# Changes to a minibinder against a DUF3788 domain-containing protein

The target was a DUF3788 domain-containing protein from Enterococcus.

Target sequence: MEWNDKFSRENQPEIADVTEYIGTKEWDKLYHELTEVIGAKPKLEHSRCSIPGWNMKFKKKGKNLCTAYPQAGQVQVLIIANQQYQTEIEAVIATSDERIQKAYEKYDFFNGGKWLIFDINDEEILADALKLIQFRLL

Starting binder sequence: QTVEELIEELIEALKNASEDQLDAIFQEYFFKIFLQILKEGYHDNPKEIFKMFFEKIDEAFPDNEEKKDFIEDALLEFMFEFFTELERRLNQ

Co-folded model of the target and the binder:
């Protein structure tokens, strides 16, 4: 069952429902790192876009660190790269997984920001994602 | 109501919003703005609409860089969802 079919705008999931739907250890670890280590607050919001459904934003001091889009058996995350830290971000990208390098090349900077969108499939991508998220805290 | 008028209305709502309210306000206006862009035929060049959008935010928040930064961050996310939805519809 597709995510938005299971949890409509009027039927908000609980955090446990998100965890069950994604069903990966990498998500459990990402969630733990964001909430327990970094101290971000998870916030569910419904979107009516092309992948409609409840997504999860991770907020700290008004900054959105990343947005998670639940999928069956996996999760896709959006991280906005701030052009202010382009040199430092690109140093991380250069040593990251090829899938993250390709995600970085997909979009151009627009008004000082750039979309990084990729799946969290394994521990190496998770570790790279966490490094990139740290730039949102600066 | 034109695209520009909708954007101006959204910006006025953002002026009075706390940072916790920004995402909800953007989501309230997302579908209105998306459909009006299609209705007025701007979907062939939507980057110009978003350039105007950023310019109006710069004009609306000249002395509040922190709030402007939060709003522009939310607008970048709005744009991601916008272009994703537009691409989905145009590829059908």
């Amino acid at each position: 069952m597709e995510w938005n079919d299971k949890f409509s705008r009027e039927n908000q999931p609980e955090i446990a429902d998100v965890t069950e739907y994604i069903g990966t250890k990498e998500w459990d670890k990402l969630y733990h790192e964001l909430t327990e280590v970094i101290g971000a607050k998870p916030k569910l919001e419904h979107s009516r876009c092309s992948i409609p459904g409840w997504n999860m934003k991770f907020k700290k001091k008004g900054k959105n660190l990343c947005t998670a889009y639940p999928q069956a058996g996996q999760v896709q995350v959006l991280i906005i790269a701030n052009q202010q830290y382009q040199t430092e971000i690109e140093a991380v990208i250069a040593t990251s997984d090829e899938r993250i390098q390709k995600a970085y090349e997909k979009y151009d900077f627009f008004n000082g920001g750039k979309w990084l969108i990729f799946d969290i499939n394994d521990e190496e991508i998770l570790a790279d994602a966490l490094k990139l998220i740290q730039f949102r805290l600066l | 109501q034109t695209v520009e008028e909708l954007i101006e209305e959204l910006i006025e709502a953002l002026k009075n919003a706390s940072e916790d309210q920004l995402d909800a306000i953007f989501q309230e206006y997302f579908f209105k703005i998306f459909l009006q862009i299609l209705k007025e035929g701007y979907h062939d060049n939507p980057k110009e609409i978003f350039k105007m959008f950023f310019e109006k935010i710069d004009e609306a928040f000249p002395d509040n860089e922190e709030k402007k930064d939060f709003i522009e961050d939310a607008l970048l996310e709005f744009m991601f969802e916008f272009f994703t939805e537009l691409e989905r519809r145009l590829n059908q």

All structures and effects described here came from computation, and none was measured in an experiment.

## D69Q and E81H

The first mutant altered two residues in binder helix 4: D69, which had no steady target contact, and E81, which hydrogen-bonded to target S47. Predicted affinity was essentially unchanged, so the starting binder remained the parent sequence. Q69 made no lasting contact either. H81 lay against target C49 and Y69 and hydrogen-bonded to the latter, while binder F80 lost its contact with that tyrosine, suggesting a roughly even exchange.

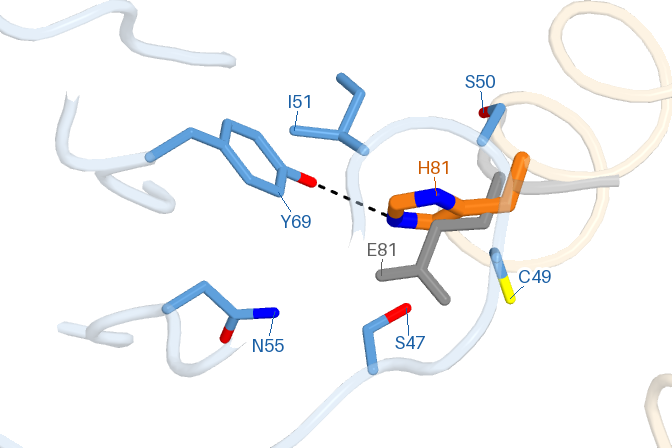
E81H beside target S47, C49 and Y69, with the old side chain in gray, the new one in orange and target residues in blue. Only one of the repeated predictions is pictured each time, with dashes for its possible hydrogen bonds; some don't hold up in repeat predictions, and the text doesn't count them.

## F30L and M79H

Binder F30 in helix 2 had no consistent partner, whereas M79 in helix 4 rested on target F110 and W115. Changing them to leucine and histidine gave a predicted loss, and the pair was dropped. H79 kept both aromatic neighbors, and L30 grazed target C49. Contacts shifted elsewhere, including the loss of a backbone hydrogen bond from binder D20 to target K43, but neither change could be singled out.

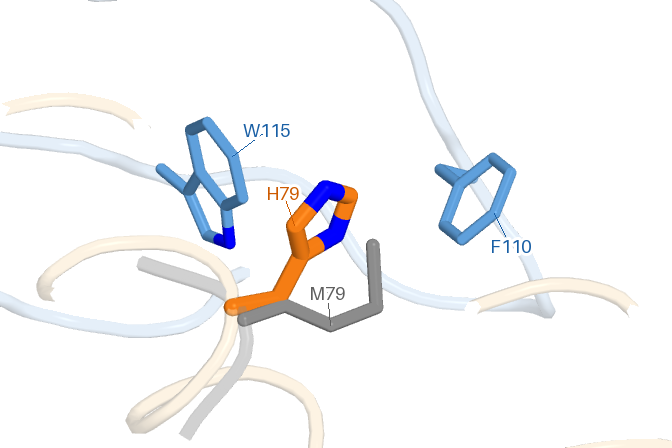
M79H next to target F110 and W115.

## D23H and F54Y

In binder helix 2, D23 formed a salt bridge with target K59 and touched K57 and the like-charged E45. F54 in helix 3 lay against target F110 and N111. Together, D23H and F54Y were predicted to weaken binding and were not kept. H23 made a hydrogen bond in place of the salt bridge, and Y54 retained only target N111. The weaker charge pairing or the missing aromatic contact could explain the loss.

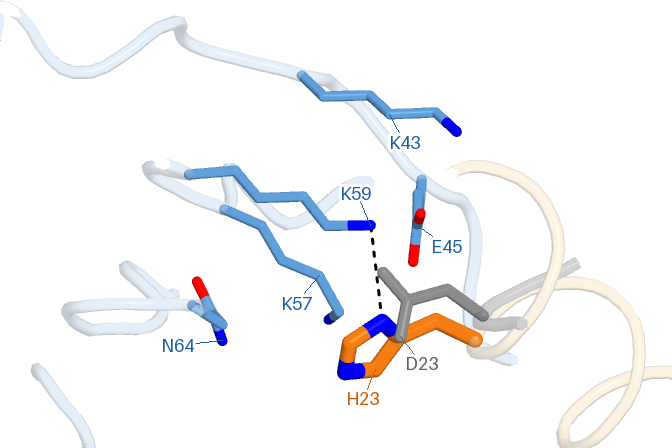
D23H among target E45, K57 and K59.

## D23W and E81M

This mutant replaced two binder acids, D23, paired with target K59, and E81, bonded to target S47. The predicted effect was negative, leaving the parent sequence in place. W23 hydrogen-bonded to target E45 and leaned on K57, while M81 touched target C49. These contacts apparently did not make up for the two polar interactions removed.

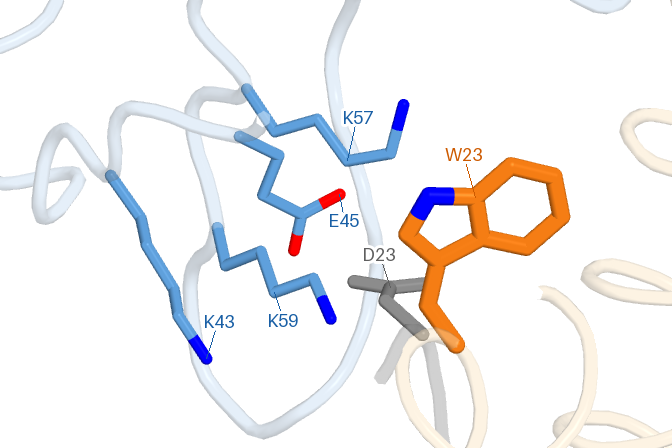
D23W with target K43, E45, K57 and K59.

## D20Y and F83L

Binder D20 in helix 2 made a backbone hydrogen bond to target K43, and F83 in helix 4 contacted target W115. D20Y with F83L was computed to be about neutral and was not carried forward. Y20 had no persistent contact, and L83 still reached the tryptophan. In this background, the hydrogen bond seemed dispensable and a smaller hydrophobic residue adequate at position 83.

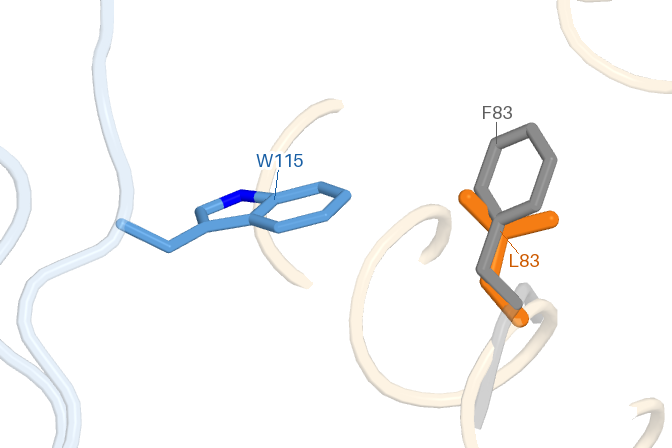
F83L against target W115.

## L76H and M79H

Two histidines were introduced into binder helix 4. L76 had touched target I80 and made a backbone hydrogen bond to W115, while M79 had rested on target F110 and W115. Predicted affinity increased, and this mutant became the parent sequence.

Both histidines preserved those contacts. H76 also reached target N111 and G113 and hydrogen-bonded to the N111 backbone, which a leucine side chain cannot do. Elsewhere, binder F83 gained contact with target Y107. A closer fit to the target loop around N111 is a plausible cause, although L76H was never tested alone.

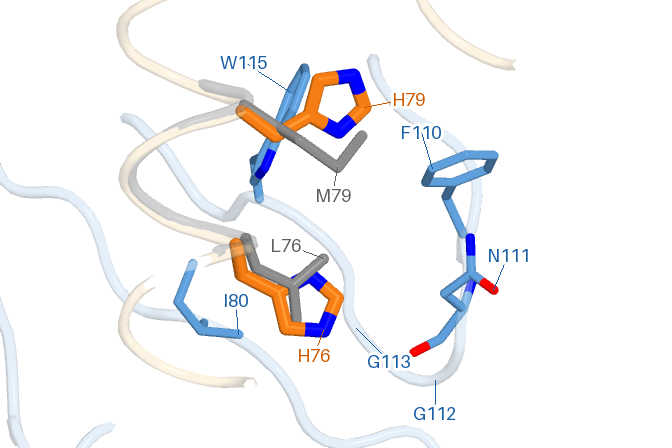
L76H and M79H with target I80, F110, N111, G113 and W115.

## E77Y and F83L

Binder E77 in helix 4 formed a salt bridge with target K57 and hydrogen bonds with N64 and T67. F83 now touched both target Y107 and W115. E77Y with F83L produced a large predicted loss and was discarded. Y77 packed against target N64, T67, L78 and I80, but of the polar links it kept only that to N64. L83 did not reach target Y107. Since F83L had been tolerated in an earlier background, the broken polar network was the likelier cause.

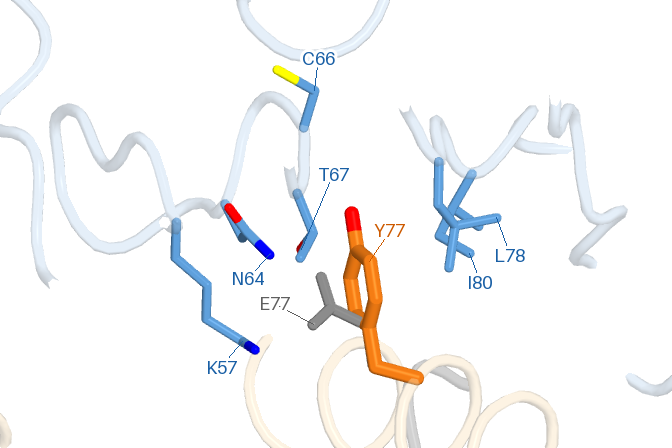
E77Y among target K57, N64, T67, L78 and I80.

## D23S and F54D

In this parent sequence, D23 formed salt bridges with target K43 and K59, and F54 covered target F110 and N111. Serine and aspartate at these positions were computed to be highly unfavorable and were rejected. S23 hydrogen-bonded to target E45 and D54 to target N111, while target F110 lost contact with binder positions 47 and 54. The hydrogen bonds were probably poor substitutes for charge pairing and nonpolar packing.

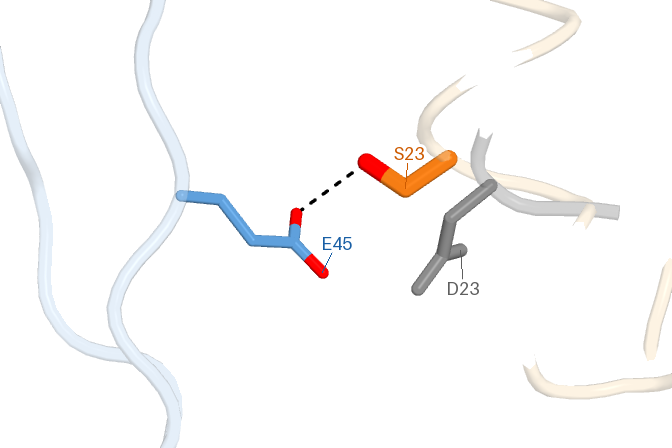
D23S near target E45, with the old binder laid onto the new pose.

## F50Y and F83Y

A hydroxyl was added to two binder rings: F50 in helix 3, which touched target F110, and F83, which touched target Y107 and W115. Predicted affinity decreased, so both phenylalanines stayed. The tyrosines kept the same partners, and the contacts therefore did not explain the loss. Partly burying a hydroxyl without a hydrogen bond may have carried a cost.

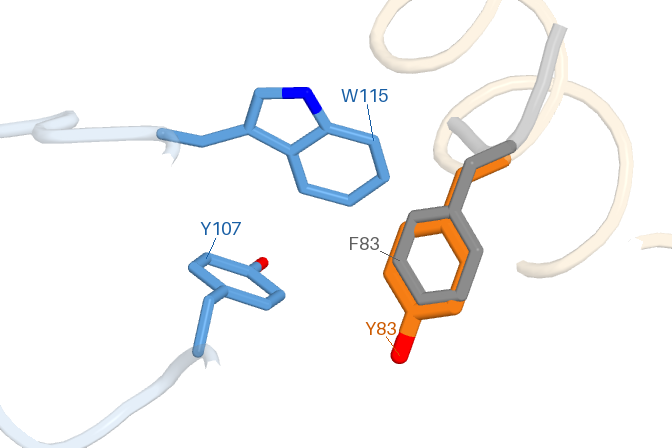
F83Y beside target Y107 and W115.

## L22I and F70E

Binder L22 in helix 2 made no steady contact, and F70 in helix 4 sat against G62 in a target loop. L22I and F70E were predicted to strengthen binding, and both entered the parent sequence. I22 remained without a target partner, and E70 still touched the glycine. Binder E19 gained a hydrogen bond to the target G62 backbone, and binder D20 regained its bond to target K43. Glutamate may suit a loop carrying target K61 and K63, although no new salt bridge appeared and I22 could also have adjusted helix 2.

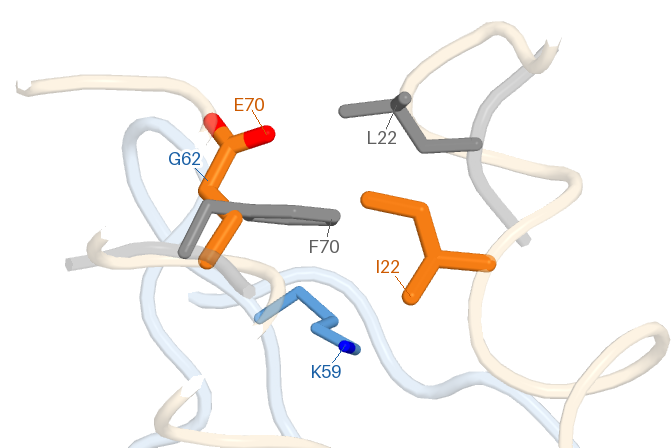
F70E and L22I with target K59 and G62.

## L75Y and F83Q

Within binder helix 4, L75 had no regular target partner, while F83 lay against target Y107 and W115. The predicted effect of L75Y with F83Q was strongly negative, and neither was retained. Y75 hydrogen-bonded to target N111, but Q83 kept only target W115, and binder F54 lost target F110. A polar residue probably fitted the aromatic patch poorly, and the added tyrosine may have disturbed packing nearby.

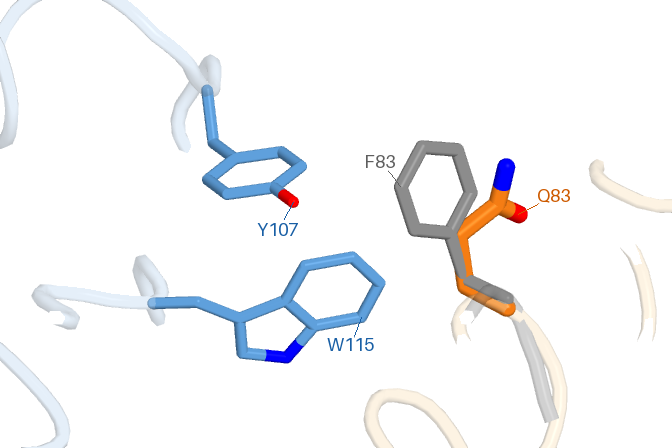
F83Q beside target Y107 and W115.

## E70Q and E77D

This mutant neutralized binder E70, next to target G62, and shortened binder E77, which engaged target K57, N64, T67 and L78. The result was a predicted loss, and the parent sequence stood. Q70 stayed on the glycine, but D77 held only the hydrogen bond to target N64. Aspartate has the same charge with one less methylene, which suggested that reach mattered at position 77, though the lost charge at 70 may have contributed.

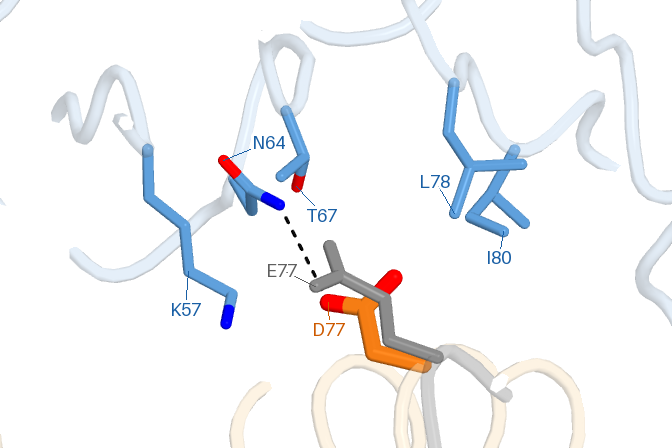
E77D with target K57, N64, T67 and L78.

## L75Y and E77T

Tyrosine again replaced the noncontacting binder L75, this time with threonine in place of E77, the partner of target K57, N64, T67 and L78. Predicted affinity decreased sharply, and the mutant was set aside. Y75 bonded to target N111, while T77 kept only target N64 and L78. Binder E81 took up a salt bridge with target K57, which apparently could not offset the combined changes.

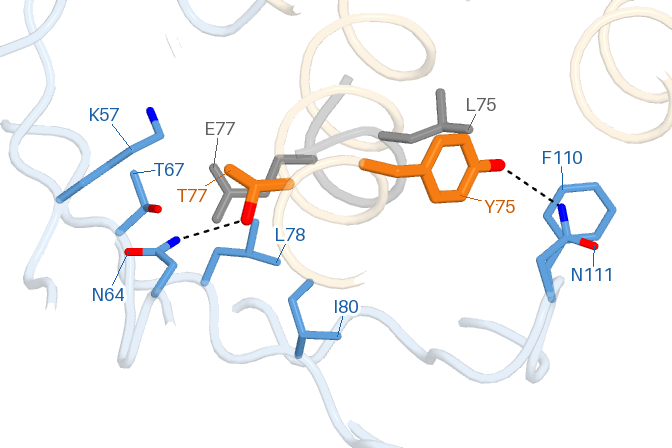
E77T and L75Y with target K57, N64, T67, L78 and N111.

## F54S and F80L

Two binder rings were removed: F54 from target F110 and N111, and F80 in helix 4 from a patch formed by target Y69, L78, W115 and I117. The pair was predicted to weaken binding greatly and was not adopted. S54 only brushed target N111. L80 stayed in the patch but exchanged target Y69 for I51. Reduced hydrophobic coverage at one or both sites was the likely reason.

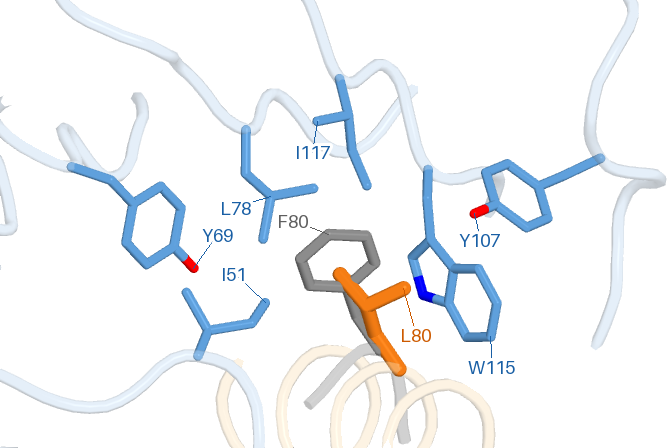
F80L among target I51, Y69, L78, W115 and I117.

## Q27T and E70S

Binder Q27 in helix 2 touched target S47 and hydrogen-bonded to the R48 backbone, while E70 adjoined target G62. Shortening them to threonine and serine was computed to be unfavorable, so neither change was kept. T27 contacted target R48 without the hydrogen bond, and binder E81 lost its bond to target S47. S70 bonded to the target G62 backbone. The loss may reflect insufficient reach at position 27 or the missing charge at 70.

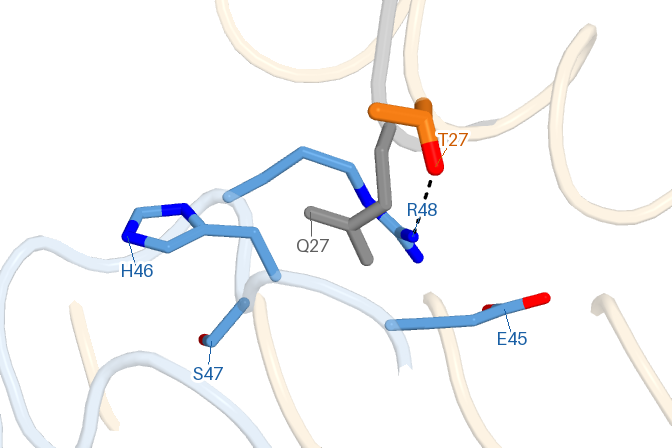
Q27T near target E45, H46, S47 and R48.

## D73A and E77N

These changes removed two acids from binder helix 4: D73, salt-bridged to target R136, and E77, salt-bridged to target K57 and bonded to N64 and T67. A predicted loss followed, and both acids were retained. A73 made only glancing contact with target I80 and R136, and N77 hydrogen-bonded to target T67 and Y69. Neutral hydrogen bonds seemed unable to replace the two salt bridges fully.

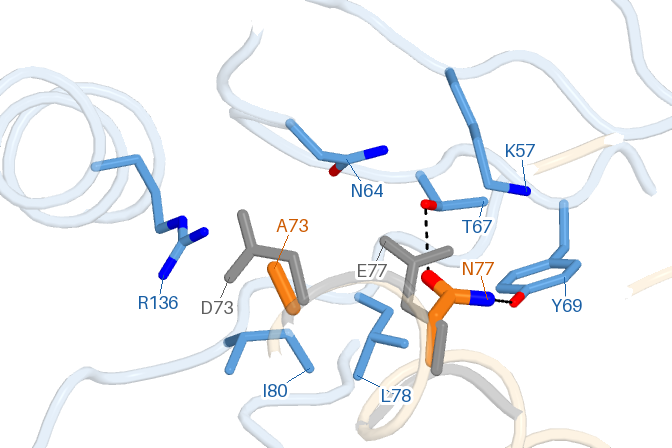
E77N and D73A with target K57, T67, Y69, I80 and R136.

## E19R and E70R

Binder E19 in helix 2 and E70 both touched target G62, with E19 also bonding to its backbone. Reversing both charges had a negative predicted effect and was not carried forward. R19 scarcely reached target K61 and G62, whereas R70 kept the glycine contact and bonded to the target K61 backbone. Repulsion from the lysines of this loop may have outweighed the new bond.

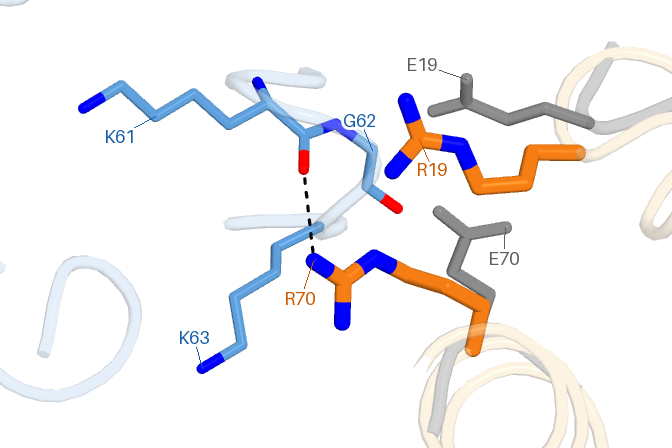
E70R and E19R at target K61, G62 and K63.

## F54Q and E70T

Binder F54, on target F110 and N111, became glutamine, and binder E70, on target G62, became threonine. The predicted loss was large, and the parent sequence was kept. Q54 hydrogen-bonded to target N111 but left F110. T70 bonded to the target G62 backbone, which binder E19 no longer contacted. Every mutant with a nonaromatic polar residue at position 54 had lost heavily, pointing to a need for the ring, although each carried a second change.

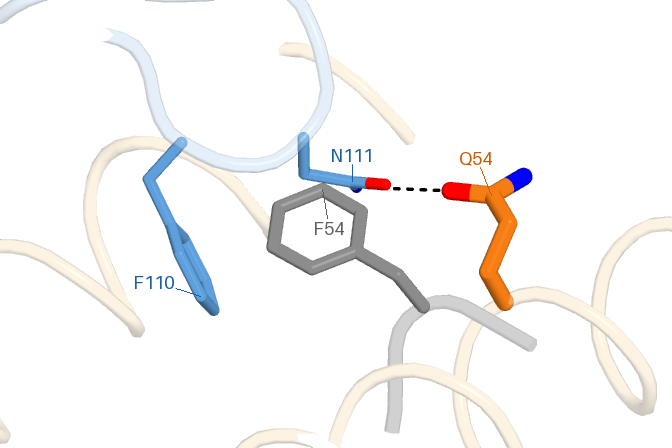
F54Q next to target F110 and N111.

## D23E and D73Q

This mutant lengthened binder D23, the salt-bridge partner of target K59, and neutralized binder D73, the partner of target R136. It was computed to be strongly unfavorable and was rejected. The binder could not be placed reliably on the target, so no new contacts could be assigned and the cause remained unresolved.

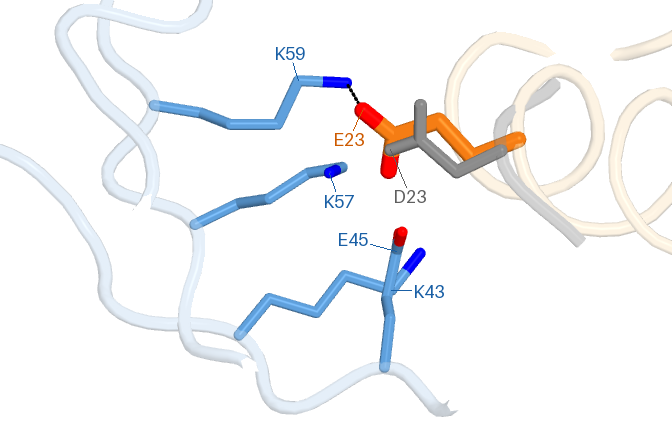
D23E with target K43, E45, K57 and K59.

## Final design

The best design carried L22I, F70E, L76H and M79H, which together gave a large predicted gain over the starting binder and a confidently modelled interface.

Final binder sequence: QTVEELIEELIEALKNASEDQIDAIFQEYFFKIFLQILKEGYHDNPKEIFKMFFEKIDEAFPDNEEKKDEIEDALHEFHFEFFTELERRLNQ

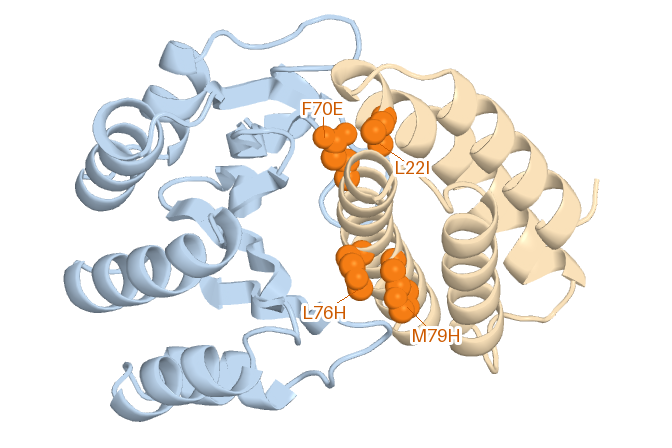
The whole final complex, with the target in pale blue, the binder in pale orange and side chains that differ from the start as orange spheres.

## What the predictions favored

Because changes were made in pairs, preferences at single positions are inferences. Binder helix 4 carried most of the interface. The predictions favored phenylalanine at position 80 against target Y69, L78, W115 and I117, and at 83 against target Y107 and W115, supported by binder F50 and F54 from helix 3 on target F110. Histidines at 76 and 79 were favored together, combining ring packing with a hydrogen bond to the target N111 backbone.

The basic parts of the target favored acidic partners. Glutamate at binder position 77 appeared to supply both the charge and the length to engage target K57, N64 and T67 at once, and every mutant replacing it showed a predicted loss. Aspartates at 23 and 73 paired with target K59 and R136. Glutamates at 19 and 70 suited the lysine-flanked target G62, and glutamine at 27 reached the target R48 backbone.

The predictions argued against neutralizing or reversing these acids, shortening binder residues 27 or 77, and putting polar groups, even a tyrosine hydroxyl, at positions 50, 54 or 83. Binder positions 20, 69 and 81 tolerated some change. Elsewhere, a new hydrogen bond generally did not repay the loss of a salt bridge or an aromatic contact.